# Mutating a nanobody against sigma-24

The target is RNA polymerase subunit sigma-24 from a Flavobacteriales bacterium.

Target sequence: MTPGERKKRDLILINRALETGDPAAYSELMRHYRDRLYFSIYEKVGDQEIAKDLTIESLGKAFKKLHLYKPDFAFSTWLFTVAKNHSIDYLRKNKLPTYSIDKLMIDDEGKQTNFDLKSDDPNPEQILMKKQRIKILRSIVNQLKPKYRDLVKLRYFKEFSYEEIAEELQLPLGTVKAQLYRSREQLFKIMSGSKGNF

Starting nanobody, numbered sequentially along the chain: QVQLQESGGGLVQAGGSLRLSCAASGITVSDNPIAWYRQTPGKQRERIAIIIEEDSATYVDSVKGRFTISRDDAKNTMYLQMNSLIPEDTAVYYCNLIKPRWGSFDHFWGRGTQVTVSS

Predicted structure:
């Protein structure tokens, strides 16, 4: 598939997702990009389970912010940028940050996005798209086995660490890791549909 | 089934240029990460360039600024443009296509093409 054909395909899916909230459009986008996104993240973090977590989180972040995607750029470029930034943030949180790396990142973002940052007050179109994304997320979560719903909400929506989840649910840490592994596999099945090949 | 075939290697004088080509069949270049590796005798194969997504290429320091990885989706072919060649670039060059899978990846390799840079 050429880059132009890919761009057209993705734009059709993005428009369906934003205008109608169609869960199938989100599932198709994810099916096209999950494995490449996983590989890209794995190249940065070097750990299979961490890369799987970051892939799911990056897809979730991208879909929450899909209305910010500008069609002048390829969706894949935007999606991989979201994943890159999330992976860098993860690496910083789990290692002592160096001052020179943090300064460089702040300076670049400051020049491009600085305090002209549009925080925040969503316009009516943005409010509608946010409500549609919430409906999709609730539908996905409701399709999980009940024992995985709380784990997924705590990990991916409330952003608890594995240790915080273990304390909250009163489970051993090893049990939390094992159940999150199984819940991720179920999430991918639900998000790709039963007919999706992975 | 999946086949990668390199071409464009040979003998070149220091300071010269070569363009390596790698034609793919049985798999698409546009949908998958692509890379170039090289190997000198007695050493491990070294990845020197990779494209994981459409607009991003990463290089090892020893070739950065001199080599360019690219692809032509219509021809299902990847390329390595090598400029300002030095004798240390003498190696067998391999093209590589990676098929990502959830939690894994498959590598597909070409047979290699010799590049020899004379001083």

All structures and binding effects here are model predictions, and experiments might show something different.

## Design 1: S30L, P100N, R101H

What happens when S30L in CDR1 joins P100N and R101H in CDR3?

Result: Predicted affinity falls sharply. In the starting nanobody, S30 hydrogen-bonds to target M1 and R6, P100 rests against target D35, R36 and F39, and R101 makes little contact. The variant cannot be placed reliably, but losing proline's rigid, nonpolar ring is a plausible cost.

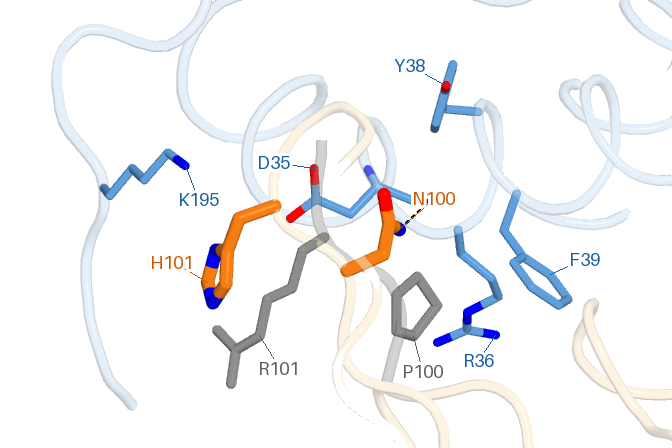
P100N and R101H near target D35, R36 and F39, with old side chains gray, new ones orange and target residues blue. The close-ups each come from a single predicted structure, whose polar contacts are dashed; the text goes by what most predictions agree on, which may be fewer bonds.

## Design 2: P100N, W102M, G103D

How does CDR3 respond to P100N, W102M and G103D?

Result: These mutations are predicted to impair binding severely, and the binding mode becomes uncertain. Binder W102 originally lies against target R34, Y38, K52, T55 and F188 and hydrogen-bonds to E185. Methionine lacks both the broad ring and its hydrogen-bond donor, though the other mutations may share the blame.

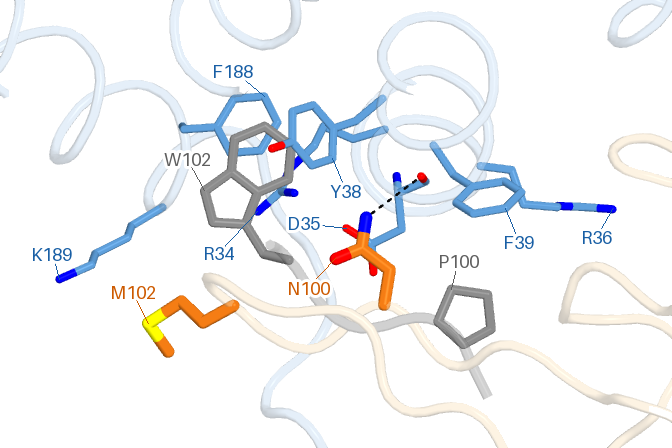
W102M and P100N beside target R34, D35, Y38, F39 and F188.

## Design 3: E53Y, I98D, G103W

What follows from E53Y in CDR2 with I98D and G103W in CDR3?

Result: Predicted affinity drops steeply. In the current lead, E53 touches target F80, I98 touches target F39, and G103 skims target Y38, Q48 and K52. With no dependable structure for the variant, a charge beside F39 and crowding by the new tryptophan remain only possible causes.

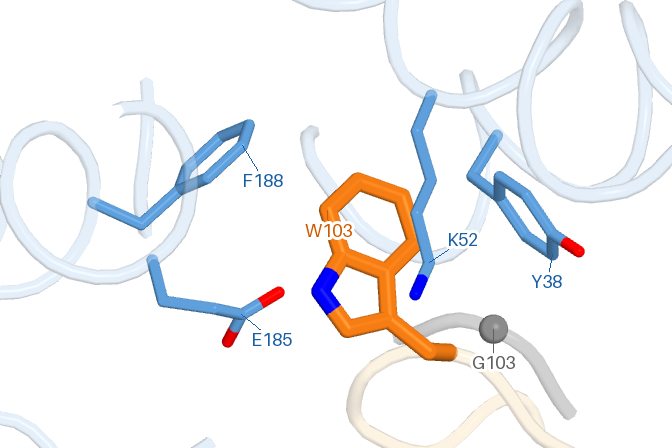
G103W overlaid on the earlier design's pose, near target Y38, K52, E185 and F188.

## Design 4: S30E, D55G, F105Y

What do S30E, D55G and F105Y, one in each CDR, do together?

Result: Predicted affinity is essentially unchanged, so the start remains the current lead. Binder E30 keeps the hydrogen bond to target M1 and adds a salt bridge to R6. Binder Y105 meets target F39 and Y42 as phenylalanine did, while G55 stays peripheral. Elsewhere, binder D31 gains a salt bridge to target R36 and binder I50 leaves target F39, so gains and losses may cancel.

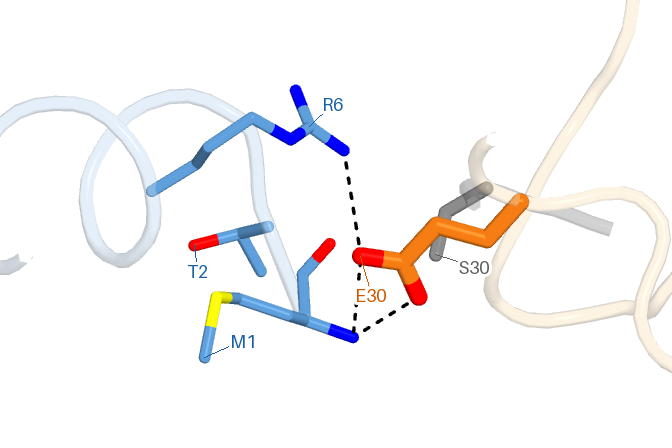
S30E beside target M1, T2 and R6.

## Design 5: S30N, E53K, F105L

How do the three loops take S30N, E53K and F105L?

Result: Modelled binding is far weaker, and no trustworthy complex emerges. E53K reverses a charge beside target F80, and F105L removes an aromatic partner of target F39 and Y42. Either could hurt, as could disturbing binder S30's hydrogen bonds.

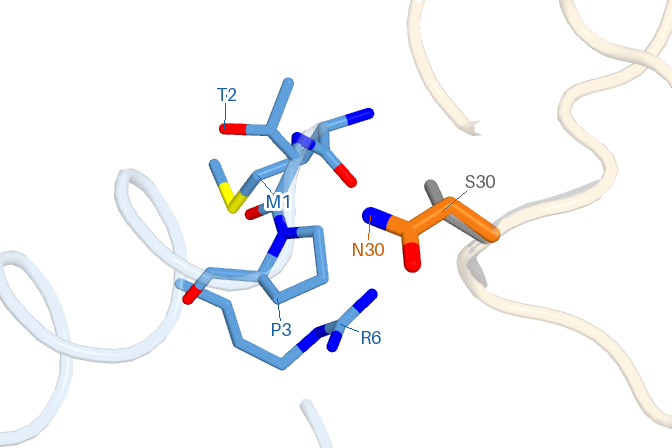
S30N overlaid on the earlier design's pose, near target M1, P3 and R6.

## Design 6: P100F, G103S, F105M

What if CDR3 receives P100F, G103S and F105M?

Result: Predicted affinity falls a long way. Binder F100 reaches target Y38, F39 and Y42 but gives up proline's contacts with target D35 and R36. Neither S103 nor M105 engages the target steadily. Despite new polar contacts from CDR3, CDR1 loses its bonds to target M1 and R6, suggesting that changes in one loop can unsettle another.

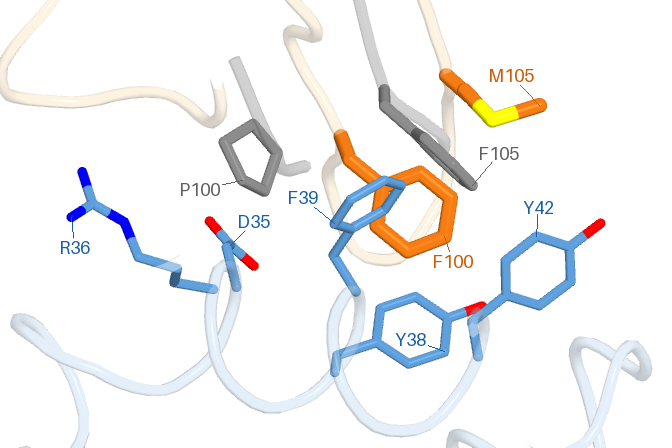
P100F and F105M near target D35, R36, Y38, F39 and Y42.

## Design 7: S30D, P33V, R101S

Where do S30D and P33V in CDR1, plus R101S in CDR3, take the nanobody?

Result: The combination is predicted to improve binding and becomes the current lead. Binder D30 keeps the hydrogen bond to target M1's backbone and forms a salt bridge with target R6, which binder D31 relinquishes. Binder V33 preserves contact with target F39, and S101 stays marginal. Adding an acid and removing an arginine may suit the nearby target arginines, but no single mutation can be credited.

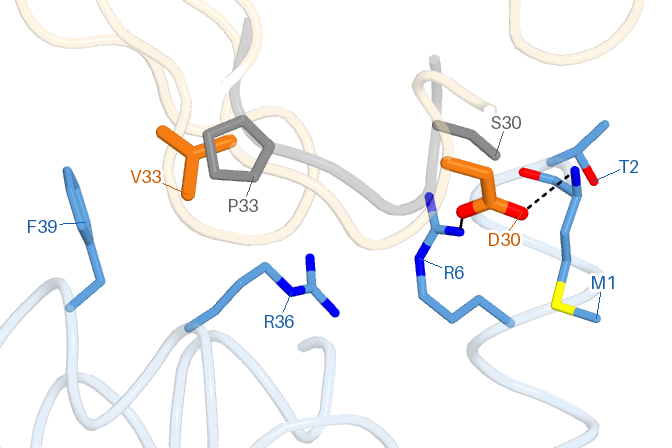
S30D and P33V near target M1, R6, R36 and F39.

## Design 8: D31G, T58N, D106E

What is the effect of D31G in CDR1, T58N in CDR2 and D106E in CDR3?

Result: Predicted affinity holds about level, and the mutations are not kept. Binder position 31 loses its backbone hydrogen bond to target R36. Where binder T58 touched target M105, I106 and D107, asparagine reaches only M105. Binder position 106 has no steady contact either way. The lost contacts appear dispensable in this combination.

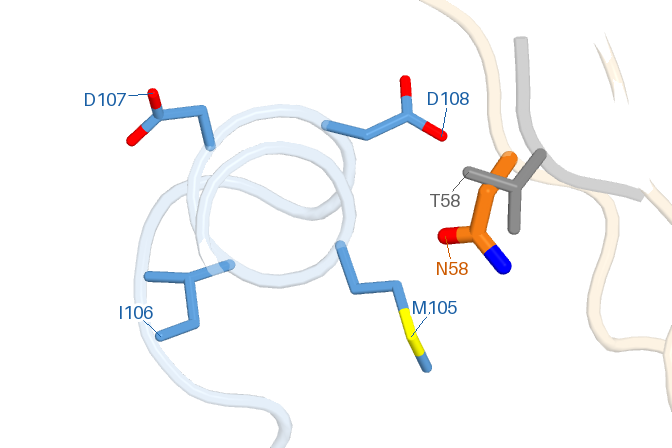
T58N beside target M105, I106 and D107.

## Design 9: D31G, T58N, F105K

And if D31G and T58N come with F105K in CDR3?

Result: Predicted affinity falls sharply. Binder F105 lay against target Y38, F39 and Y42; lysine keeps only F39, while adding a salt bridge to target E43. Binder G31 and N58 only graze the target. Comparison with design 8 suggests that losing the aromatic ring is costly in this setting.

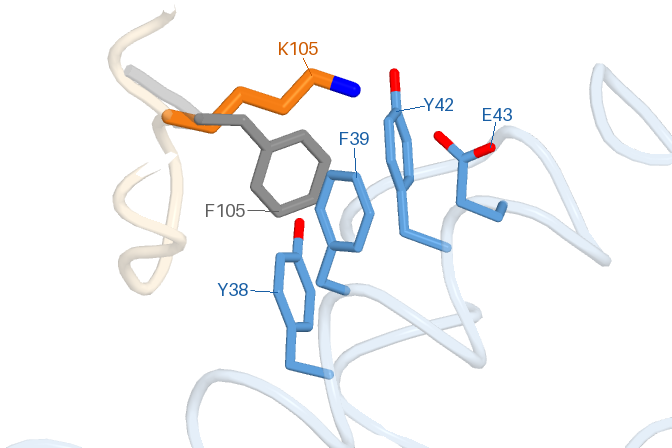
F105K among target Y38, F39, Y42 and E43.

## Design 10: D55I, T58W, P100E

How do D55I and T58W in CDR2 combine with P100E in CDR3?

Result: They are predicted to impair binding greatly, leaving the nanobody's position unresolved. Glutamate replaces proline near the target's acidic D35 and might be repelled. Tryptophan may also be too bulky beside target M105, whereas binder D55 had no stable contact to lose.

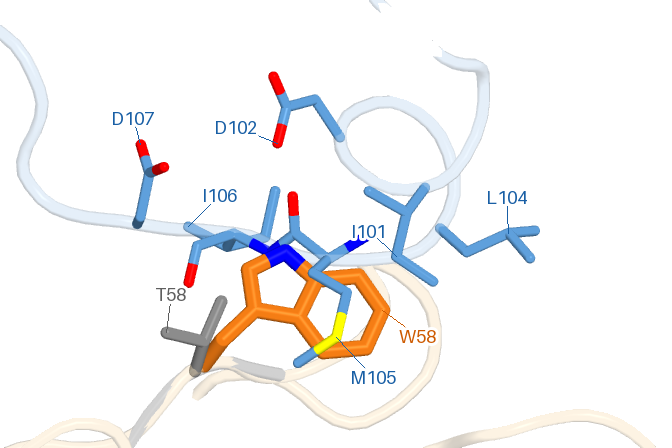
T58W overlaid on the earlier design's pose, near target L104, M105, I106 and D107.

## Design 11: T58E, Y59K, P100F

What comes of T58E and Y59K in CDR2 alongside P100F?

Result: There is a large fall in predicted affinity. Binder E58 sits near the like-charged target E43, and position 59 loses its backbone hydrogen bond to target I106. Binder F100 still touches target D35 and F39, but the nanobody shifts. New hydrogen bonds form elsewhere, while binder W102 loses target Y38 and K52.

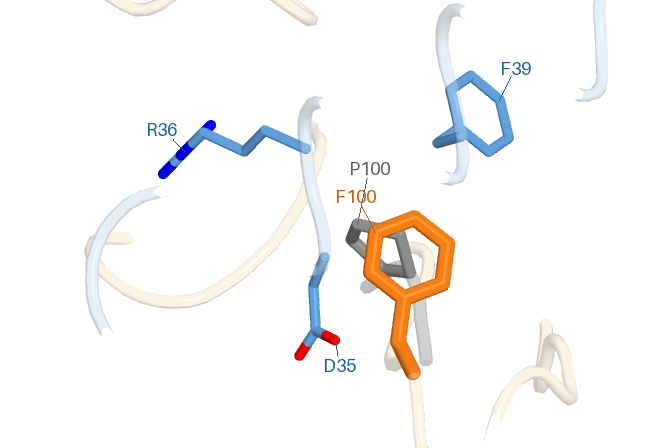
P100F beside target D35, R36 and F39.

## Design 12: D55W, I98L, F105Y

How does the current lead fare with D55W in CDR2 and I98L and F105Y in CDR3?

Result: Computed binding is much weaker. Binder W55 gains contact with target T77, binder L98 retains target F39, and binder Y105 keeps target F39 and Y42 but loses Y38. These modest changes do not explain so large a loss, especially as design 4 tolerated F105Y.

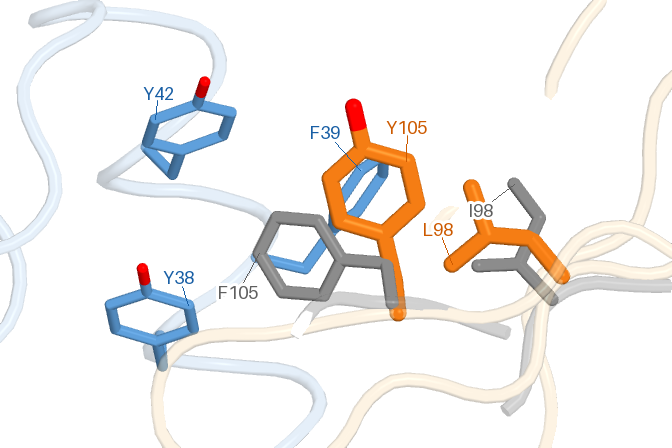
F105Y and I98L near target Y38, F39 and Y42.

## Design 13: D31G, V33A, I52V

What do the smaller side chains of D31G, V33A and I52V mean for CDR1 and CDR2?

Result: Predicted affinity plunges, and the variant's contacts cannot be assigned. In the current lead, V33 and I52 both lean on target F39, with I52 also reaching target R36 and S40. Trimming both may leave that surface poorly covered.

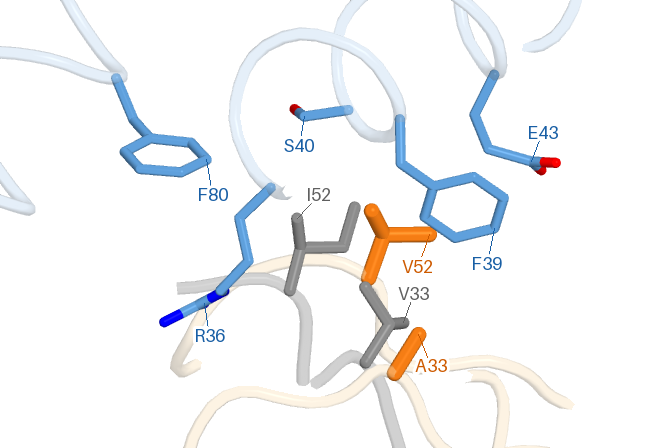
I52V and V33A near target R36, F39 and S40.

## Design 14: T58N, F105K, H107E

What happens when T58N and F105K are joined by H107E in CDR3?

Result: Predicted affinity rises, making this the current lead. The contacts do not explain why: binder N58 keeps only target M105, binder K105 merely brushes target F39, and binder position 107 has no steady partner before or after. Design 9 shares two of these mutations, so keeping D31, adding E107 or both makes the difference, perhaps through a more negative overall charge.

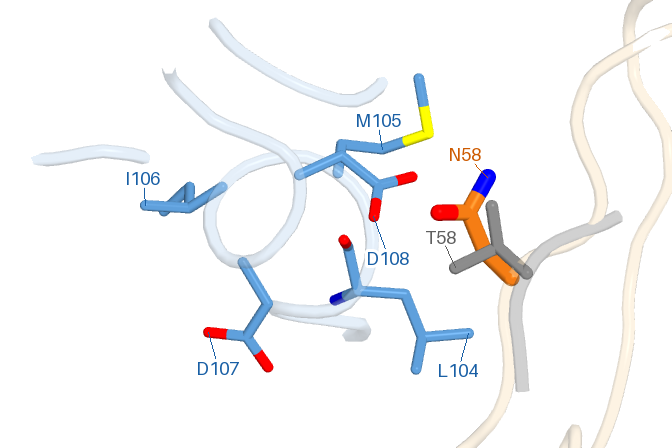
T58N near target L104, M105, I106 and D107.

## Design 15: V33M, D55S, I98V

How does binding respond to V33M, D55S and I98V, spread across the CDRs?

Result: The trio is predicted to impair binding heavily. Binder M33 keeps valine's contacts with target R36 and F39, and binder S55 gains a hydrogen bond to target T77. The shortened V98, however, no longer reaches target F39, a loss that may outweigh the new bond.

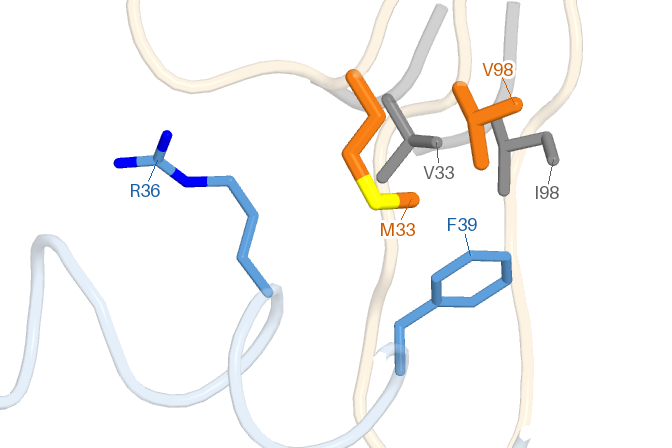
V33M and I98V beside target R36 and F39.

## Design 16: D30A, E54D, A57K

What does D30A in CDR1 do with E54D and A57K in CDR2?

Result: Predicted affinity falls. Binder A30 loses the hydrogen bond to target M1 and the salt bridge to R6. Binder D54 keeps its own bridge to R6 but loses glutamate's packing, and binder K57 finds no steady partner. A looser hold on target R6 is a likely cause.

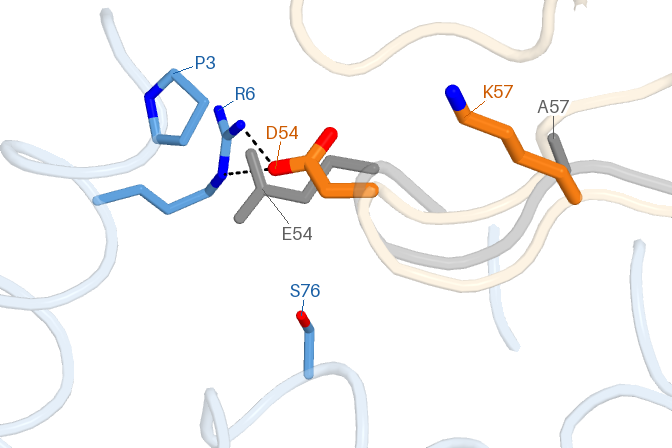
E54D and A57K near target P3, R6 and S76.

## What this target wants from a binder

Design 14 is the best overall, with predicted affinity far above the start. It carries S30D, P33V, T58N, R101S, F105K and H107E.

Final sequence: QVQLQESGGGLVQAGGSLRLSCAASGITVDDNVIAWYRQTPGKQRERIAIIIEEDSANYVDSVKGRFTISRDDAKNTMYLQMNSLIPEDTAVYYCNLIKPSWGSKDEFWGRGTQVTVSS

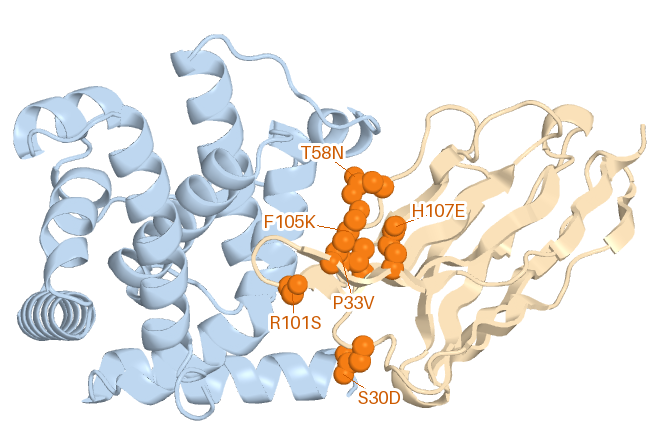
The final complex, with the target pale blue, the binder pale orange and side chains that differ from the start as orange spheres.

The predictions favor nonpolar side chains fitted around target F39, supplied by binder V33, I52, I98 and P100. They favor keeping the large aromatic W102 against target Y38, K52 and F188, with its hydrogen bond to target E185. They also favor acids facing the target's arginines: binder D30, E54 and framework D73 pair with R6, and binder E53 with R36. Binder R47, also in the framework, adds a salt bridge to target E43.

Binder positions 58 and 105 can change, depending on their companions. Because every mutation comes in a group, individual warnings are inferences, but the predictions argue against replacing binder P100 or W102, altering I98, trimming the side chains around target F39, or removing the acids that face target R6 and R36.